The target was a thioredoxin family protein from Paenibacillus.

Target sequence: MRLLKFYQENCAPCKSVDTFLKNNDVEFQDIHAFDQAHLSAAYAIGSVPTLILLNDDGNEVGRSIGFKPEEIKALVSQFLI

The starting binder was a 115-residue nanobody, numbered sequentially along its chain rather than by an antibody convention.

Starting sequence: QVQLVESGGGLVQAGGSLRLSCAASGFTSNNYDMYWYRQAPGKEREWVAAIEKGDGDTEYADSVKGRFTISRDNAKNTVYLQMNSLKPEDTAVYYCYVYDRTDYWGQGTQVTVSA

In silico complex, binder last:
């Protein structure tokens, strides 16, 4: 399982997601939505923050858009074995 | 143009209640997640509450859960924060916030809770 976090500057909920994941010891990969626009397009990212959970085959198995702590907890509970 | 105007702040004794309002203009608030943040003196701005677009779910910081309620009145294009059982620790400037390609903040409204 691997967690992607799409973000950009001047985005308060992006910082809120970052802090939340770090406080819960959840590992993630930062992807800048503009700098890596090909990834934003590949995952159909319409806004930031967006979390994408990938399985070991690299397929998306879940996502969370915006800063929604209970939704994020549910998403990452699969990531914490 | 996007504009957010907070009101309803003031001085209140511990255990009291206040209702904050965020009047939105230049966009339809129901099309966006809307947030409340607060900043106490000498501290970083912190998230307080969120209401999902489309009259979806509400979420709260642990420190305010059970005491604060975020709501939306679509007819008035306004978001509210009902604050009950206020504590001195809730003293801060409260900001309404929306993200649409960048940050949009209101001017803030001061809430002061005396012991």
């Amino acid at each position: 399982m691997r967690l992607l976090k799409f973000y950009q500057e001047n985005c308060a909920p992006c910082k809120s997601v970052d802090t939340f994941l770090k406080n819960n010891d959840v590992e993630f990969q930062d992807i800048h939505a503009f700098d890596q626009a090909h990834l934003s397009a590949a995952y159909a990212i319409g806004s930031v923050p967006t979390l994408i959970l990938l399985n070991d085959d690299g397929n998306e198995v879940g996502r969370s858009i915006g800063f929604k702590p209970e939704e994020i907890k549910a998403l990452v509970s699969q990531f914490l074995i | 143009q996007v504009q957010l105007v907070e009101s309803g702040g003031g001085l209140v004794q511990a255990g009291g209640s206040l209702r904050l309002s965020c009047a939105a203009s230049g966009f339809t608030s129901n099309n966006y997640d809307m947030y409340w943040y607060r900043q106490a003196p000498g501290k970083e701005r912190e998230w307080v509450a969120a209401i999902e677009k489309g009259d979806g779910d509400t979420e709260y910081a642990d420190s305010v859960k059970g005491r604060f309620t975020i709501s939306r009145d679509n007819a008035k294009n306004t978001v509210y924060l009902q604050m009950n059982s206020l504590k001195p620790e809730d003293t801060a400037v409260y900001y309404c916030y929306v993200y649409d390609r960048t940050d949009y903040w209101g001017q803030g409204t001061q809430v002061t809770v005396s012991a």

The site comprised the target's Q8 to P13 segment, F34, the G46 to P49 loop and the stretch from I65 to E71. Initially, binder Y97, Y99 and D103 in CDR3 engaged the first segment, while W47, E52, E59 and K65 met the F67 to E70 region. All structures and outcomes were computed, with effects on binding inferred from modelled complexes rather than measured. Each candidate was compared with its parent, the best design up to that point.

Adding N to I at position 31, M to R at 34 and Y to V at 99 was expected to weaken binding. The two CDR1 residues had made no steady contact, whereas Y99 had hydrogen-bonded to target Q8 and packed against Q8, C11 and V48. Valine lacks that hydroxyl and reach, but the candidate could not be placed reliably, and no swap could be singled out.

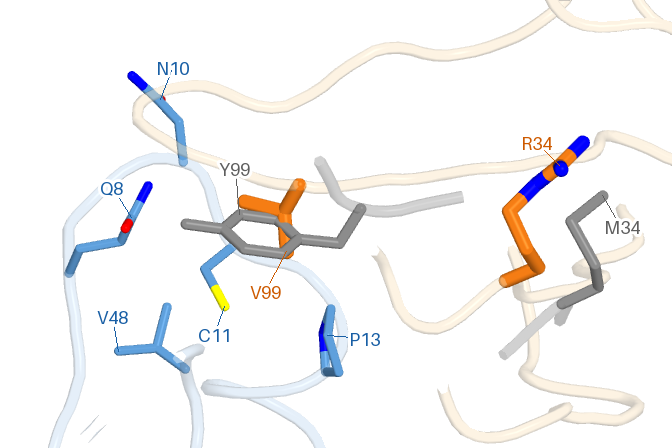
Y to V at 99 and M to R at 34 are shown with target Q8, N10, C11, P13 and V48, with old side chains gray, new ones orange and target residues blue. Each close-up shows one of several predicted models, with close polar atoms joined by dashes; only those that persist from model to model count as bonds in the text.

R to G at position 101 with T to I at 102 was a heavy loser for predicted binding. R101 had bonded to target Q8 through its backbone, and T102 had only grazed N10. Glycine retains that backbone but may have made CDR3 too flexible, although no dependable complex emerged to show this.

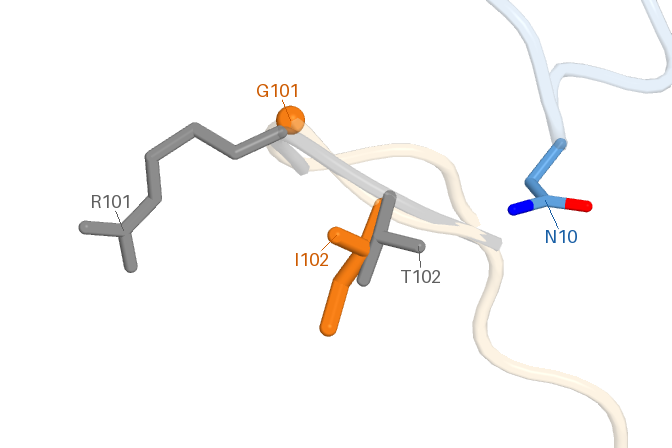
R to G at 101 and T to I at 102 are shown with target N10.

Applied to the parent, Y to F at position 97 with T to K at 102 was predicted to be detrimental. Y97 had packed on target A12 and P13 and bonded to the A12 backbone. Phenylalanine lacks the hydroxyl for such a bond, a plausible cost, but the placement was uncertain and the lysine may have contributed.

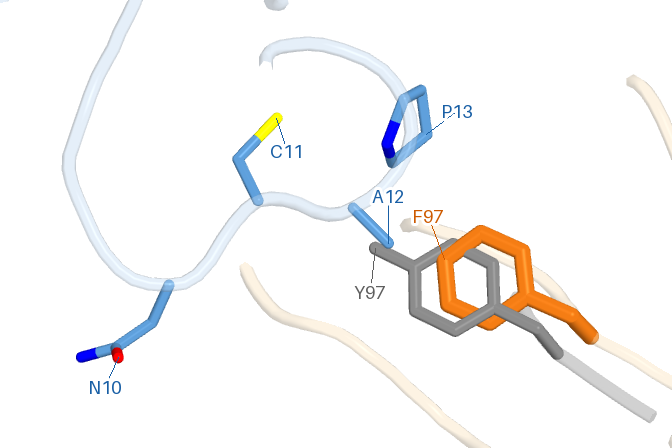
Y to F at 97 is shown with target N10 to P13.

Together, D to E at position 33, A to I at 50 and R to L at 101 favored binding in the model. In CDR2, A50 had scarcely reached target F67, whereas the larger isoleucine packed against K68, perhaps filling spare space beside its aliphatic chain. E33 lightly touched S47 and I65, and L101 kept only a slight contact with Q8. Binder E59 gained a bond to the E71 backbone but lost its packing on P69. All three swaps passed into the new parent.

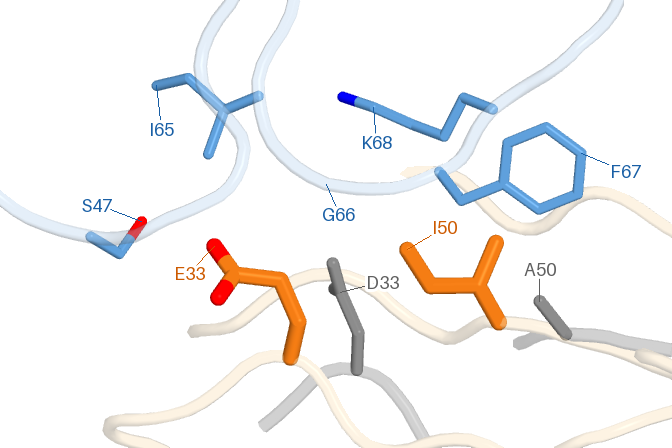
D to E at 33 and A to I at 50 are shown with target S47 and I65 to K68.

The candidate with N to I at position 31 and Y to V at 99 was computed to bind about as well as its parent, which was retained. I31 made no steady contact. V99 gave up the hydrogen bond to target Q8 and the packing on N10 and V48 but reached P13, while binder D103 lost its backbone bond to N10. The new nonpolar contact may have offset these losses.

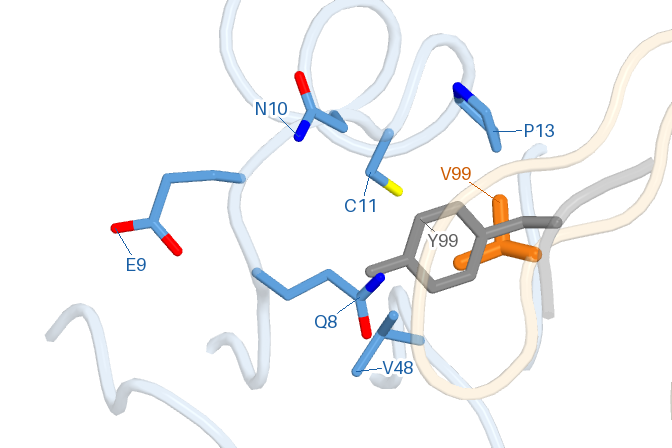
Y to V at 99 is shown with target Q8 to C11, P13 and V48.

For predicted binding, E to G at position 52 with Y to V at 99 was strongly detrimental. E52 had formed a salt bridge with target K68, though it also lay near the like-charged E71. Removing that bridge and the Y99 hydrogen bond together may have been too much for this parent, but the new contacts could not be established.

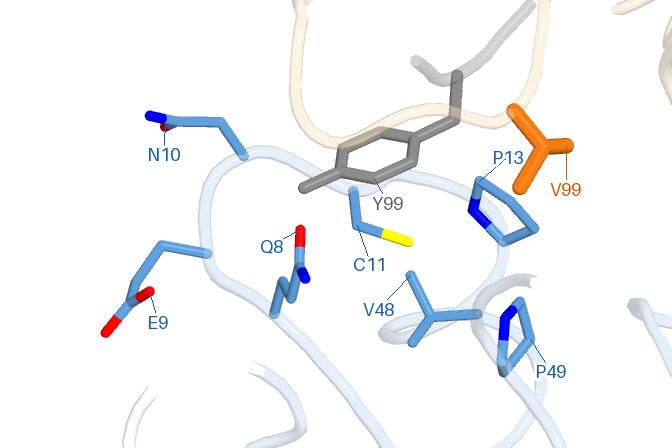
Y to V at 99, overlaid on the earlier design's pose, is shown with target Q8 to C11, P13, V48 and P49.

Introducing N to I at position 31, G to Y at 54 and Y to V at 99 was expected to make binding much weaker. The complex was poorly defined. Since the swaps at 31 and 99 had been neutral together, the difference pointed to Y54. G54 had no steady target contact, so glycine may instead have been needed for the shape of CDR2.

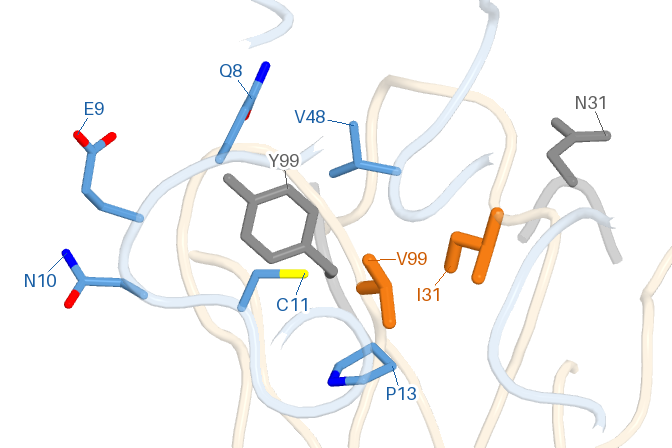
Y to V at 99 and N to I at 31, overlaid on the earlier design's pose, are shown with target Q8 to C11, P13 and V48.

Y to R at position 99 with L to G at 101 lost heavily in predicted binding, leaving no trustworthy complex. Arginine would bring a charge to where Y99 had packed against target C11 and V48. Glycine at 101, replacing a leucine that just brushed Q8, might again have loosened the loop.

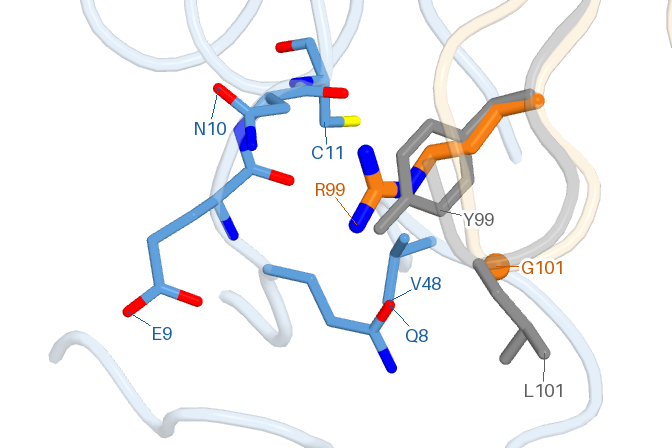
Y to R at 99 and L to G at 101, overlaid on the earlier design's pose, are shown with target Q8 to C11 and V48.

E to L at position 59 with Y to L at 99 was predicted to be highly detrimental. E59 had packed on target K68 and E70 and bonded to the backbone of E70 and E71. Leucine side chains could replace neither those bonds nor that of Y99 to Q8, though the uncertain placement left the cause open.

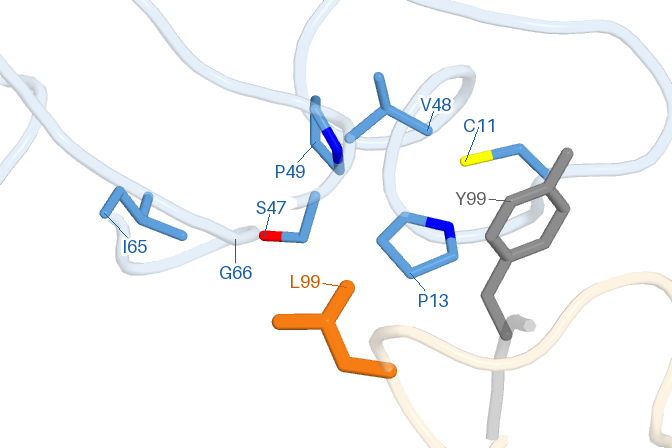
Y to L at 99 is shown with target C11, P13, S47 to P49, I65 and G66.

Applied to the parent, N to I at position 31 with I back to A at 50 disfavored modelled binding. I31 again found no steady partner, and A50 exchanged packing on target K68 for a faint contact with F67. Binder Y32 gained contacts with G46, S47 and I65, while Y99 lost N10. The result suggested that bulk at 50 was useful, without strictly isolating it.

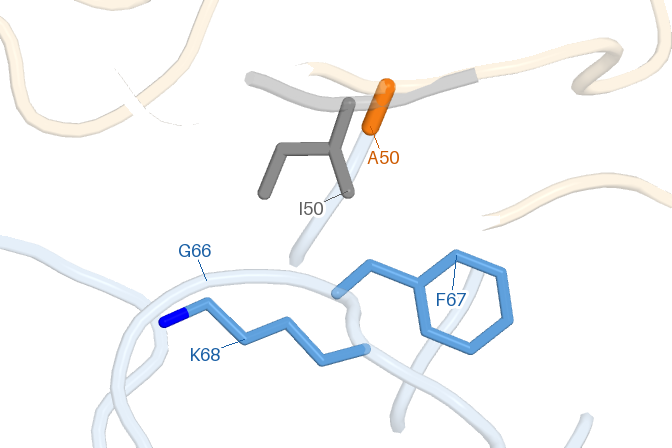
I to A at 50 is shown with target G66, F67 and K68.

The candidate carrying Y to Q at position 99 and T to S at 102 was a roughly equivalent binder in the prediction and was not kept. Q99 still packed on target C11 and bonded to the N10 backbone instead of Q8, which now bonded to the backbone of binder L101. S102 remained peripheral. These alternative hydrogen bonds seemed to compensate for the missing ring.

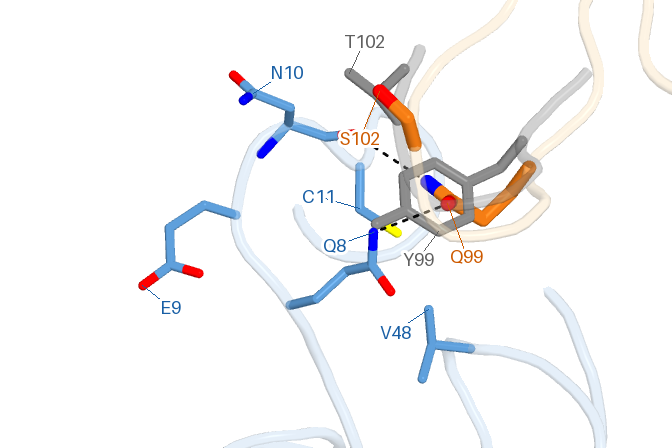
Y to Q at 99 and T to S at 102 are shown with target Q8 to C11 and V48.

For computed binding, combining Y to R at position 35, E to R at 52 and Y to F at 99 was severely detrimental. Y35 in CDR1 had packed on target P13 and bonded to the F67 backbone, arginine at 52 would face the positive K68, and F99 lacked the hydroxyl for Q8. Without a reliable structure, these possible costs could not be separated.

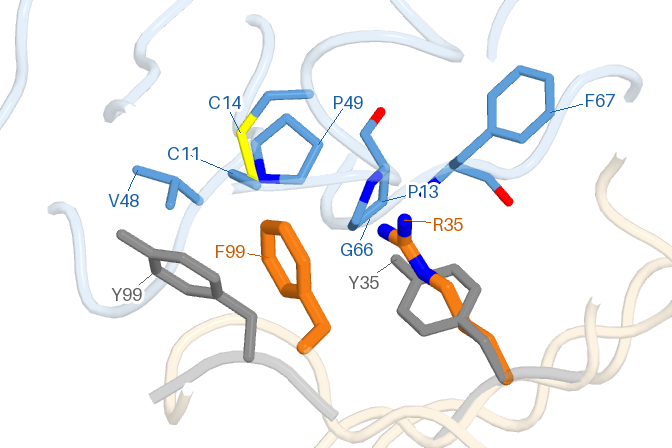
Y to F at 99 and Y to R at 35, overlaid on the earlier design's pose, are shown with target C11, P13, C14, V48, P49, G66 and F67.

Adding E to G at position 52 and D to E at 55 was expected to tighten binding. Neither new residue held a steady contact. Glycine removed the salt bridge to target K68 but also the nearby like charge to E71, and binder E33 now packed on I65. Relieved repulsion may have helped, although G52 had fared badly alongside V99, so any benefit depended on context. This candidate became the parent.

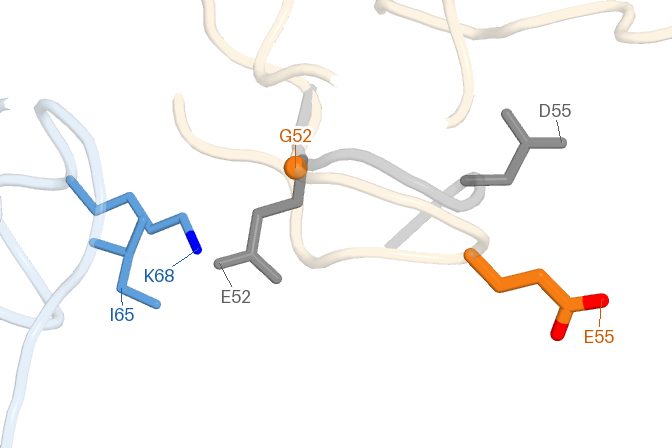
E to G at 52 and D to E at 55 are shown with target I65 and K68.

G to Y at position 54 with Y to V at 99 was a marked loser for predicted binding. In this parent, Y99 also bonded to the backbone of target E9, which valine's side chain could not do. The candidate had no well-defined placement, and this second setback with Y54 again suggested that CDR2 needed its glycine.

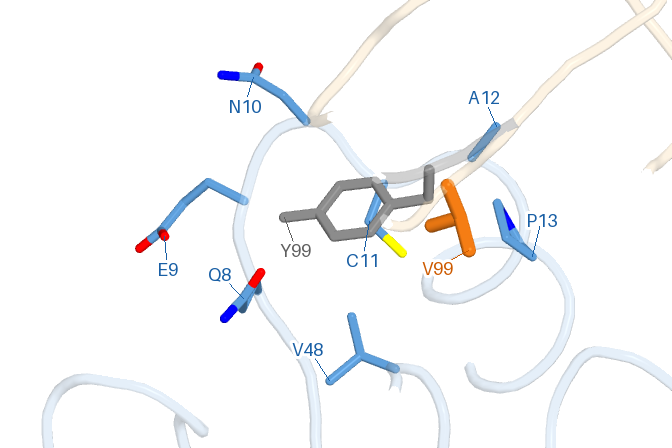
Y to V at 99, overlaid on the earlier design's pose, is shown with target Q8 to P13 and V48.

Swapping L to D at position 101, T to L at 102 and D to Q at 103 was predicted to be very detrimental. L101 had by then packed on target F34, a poor partner for aspartate. D103 had bonded to the backbone of N10, C11 and A12, which a longer, neutral glutamine might not reproduce. No credible complex was available to test either explanation.

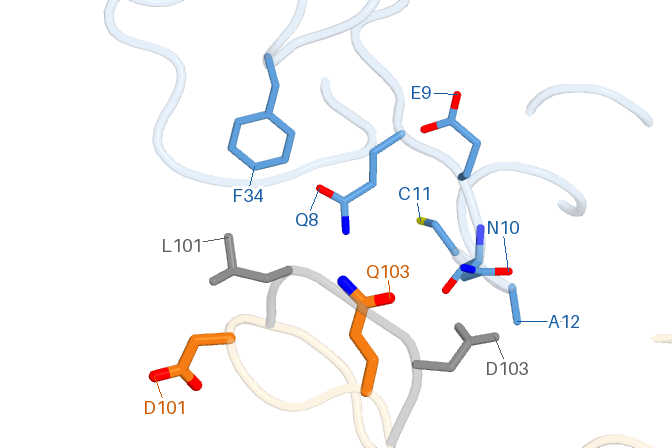
D to Q at 103 and L to D at 101 are shown with target Q8 to A12 and F34.

Applied to the parent, M to R at position 34 with Y to V at 99 favored binding in the model, and both swaps were carried forward. R34 made no steady contact. V99 packed on target C11 and P13, surfaces suited to a compact nonpolar side chain, and the L101 backbone bonded to Q8 in place of Y99. Binder D103 lost its bond to A12, while D62 no longer lay near the like-charged E70. The contacts did not explain why this pair had fared worse, alongside I31, in the starting design.

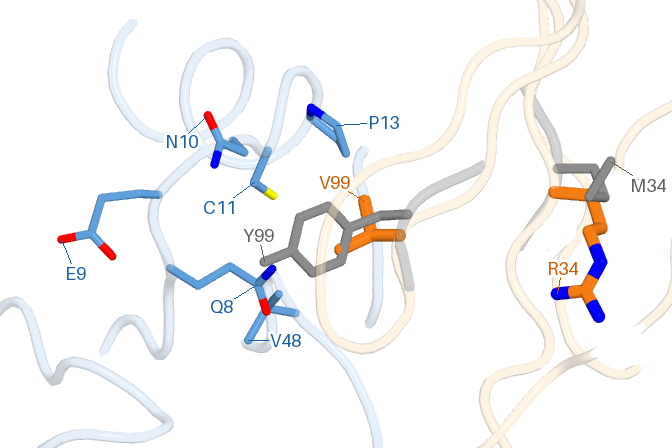
Y to V at 99 and M to R at 34 are shown with target Q8 to C11, P13 and V48.

The candidate with E to S at position 59 and L to Y at 101 was computed to be about equivalent to the parent, which stood. S59 kept contact with target K68 but lost the backbone bonds to E70 and E71, and binder D62 again approached E70. Y101 preserved both the bond to Q8 and the packing on F34. Either the E59 bonds were dispensable or the larger ring compensated.

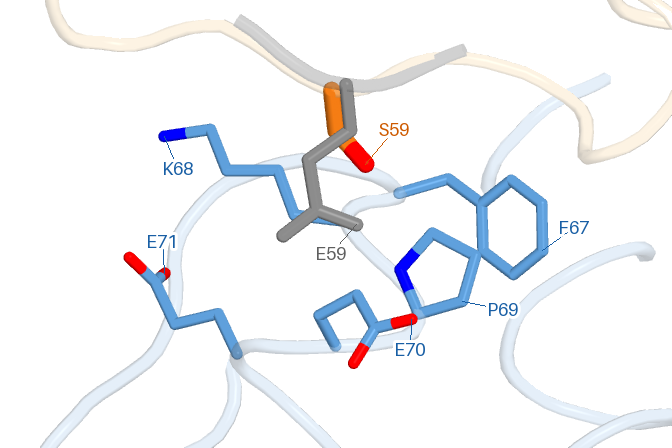
E to S at 59 is shown with target F67 to E71.

For predicted binding, N to S at position 31, Y to I at 35 and I to Y at 50 were together strongly detrimental. N31 had only skimmed target G46 and S47. Isoleucine could not supply the Y35 bond to the F67 backbone, and tyrosine may have been too large where I50 had fitted against G66, F67 and K68. The complex was too uncertain to confirm either.

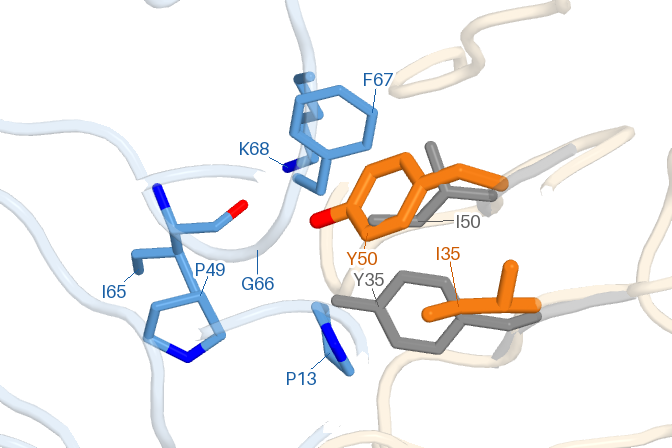
I to Y at 50 and Y to I at 35, overlaid on the earlier design's pose, are shown with target P13, P49 and I65 to K68.

The best design overall carried E33, R34, I50, G52, E55, V99 and L101, and was predicted to bind far better than the start, with a confidently modelled interface.

Final sequence: QVQLVESGGGLVQAGGSLRLSCAASGFTSNNYERYWYRQAPGKEREWVAIIGKGEGDTEYADSVKGRFTISRDNAKNTVYLQMNSLKPEDTAVYYCYVVDLTDYWGQGTQVTVSA

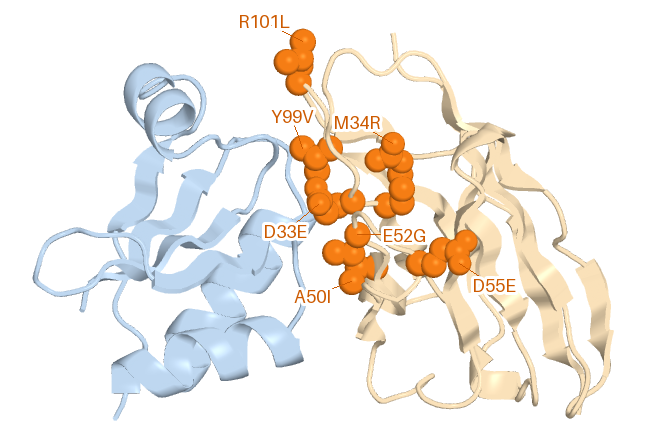
The final complex is shown with the target pale blue, the binder pale orange and the side chains that differ from the start as orange spheres.

The predictions favored a binder that covered target A12 and P13 with aromatic side chains at 35, 37, 97 and 105, with Y35 and Y97 also bonding to the target backbone. Across G66 to P69, they favored W47 and a medium-sized hydrophobic residue such as I50. Position 99 needed contact with C11, which valine, tyrosine or glutamine could provide depending on context. Leucine or tyrosine at 101 suited F34, and D103 lay against N10. Polar contacts completed the interface, with binder E33 bonding to S47, D57 pairing with K68, K65 pairing with E70 and the more replaceable E59 reaching the backbone of E70 and E71.

The models argued against tyrosine at 54, glycine at 101, replacing Y35 or Y97, and rewriting positions 101 to 103 together. Because every swap was made in combination, these cautions remained inferences, and a swap disfavored in one parent could still belong to a better design in another.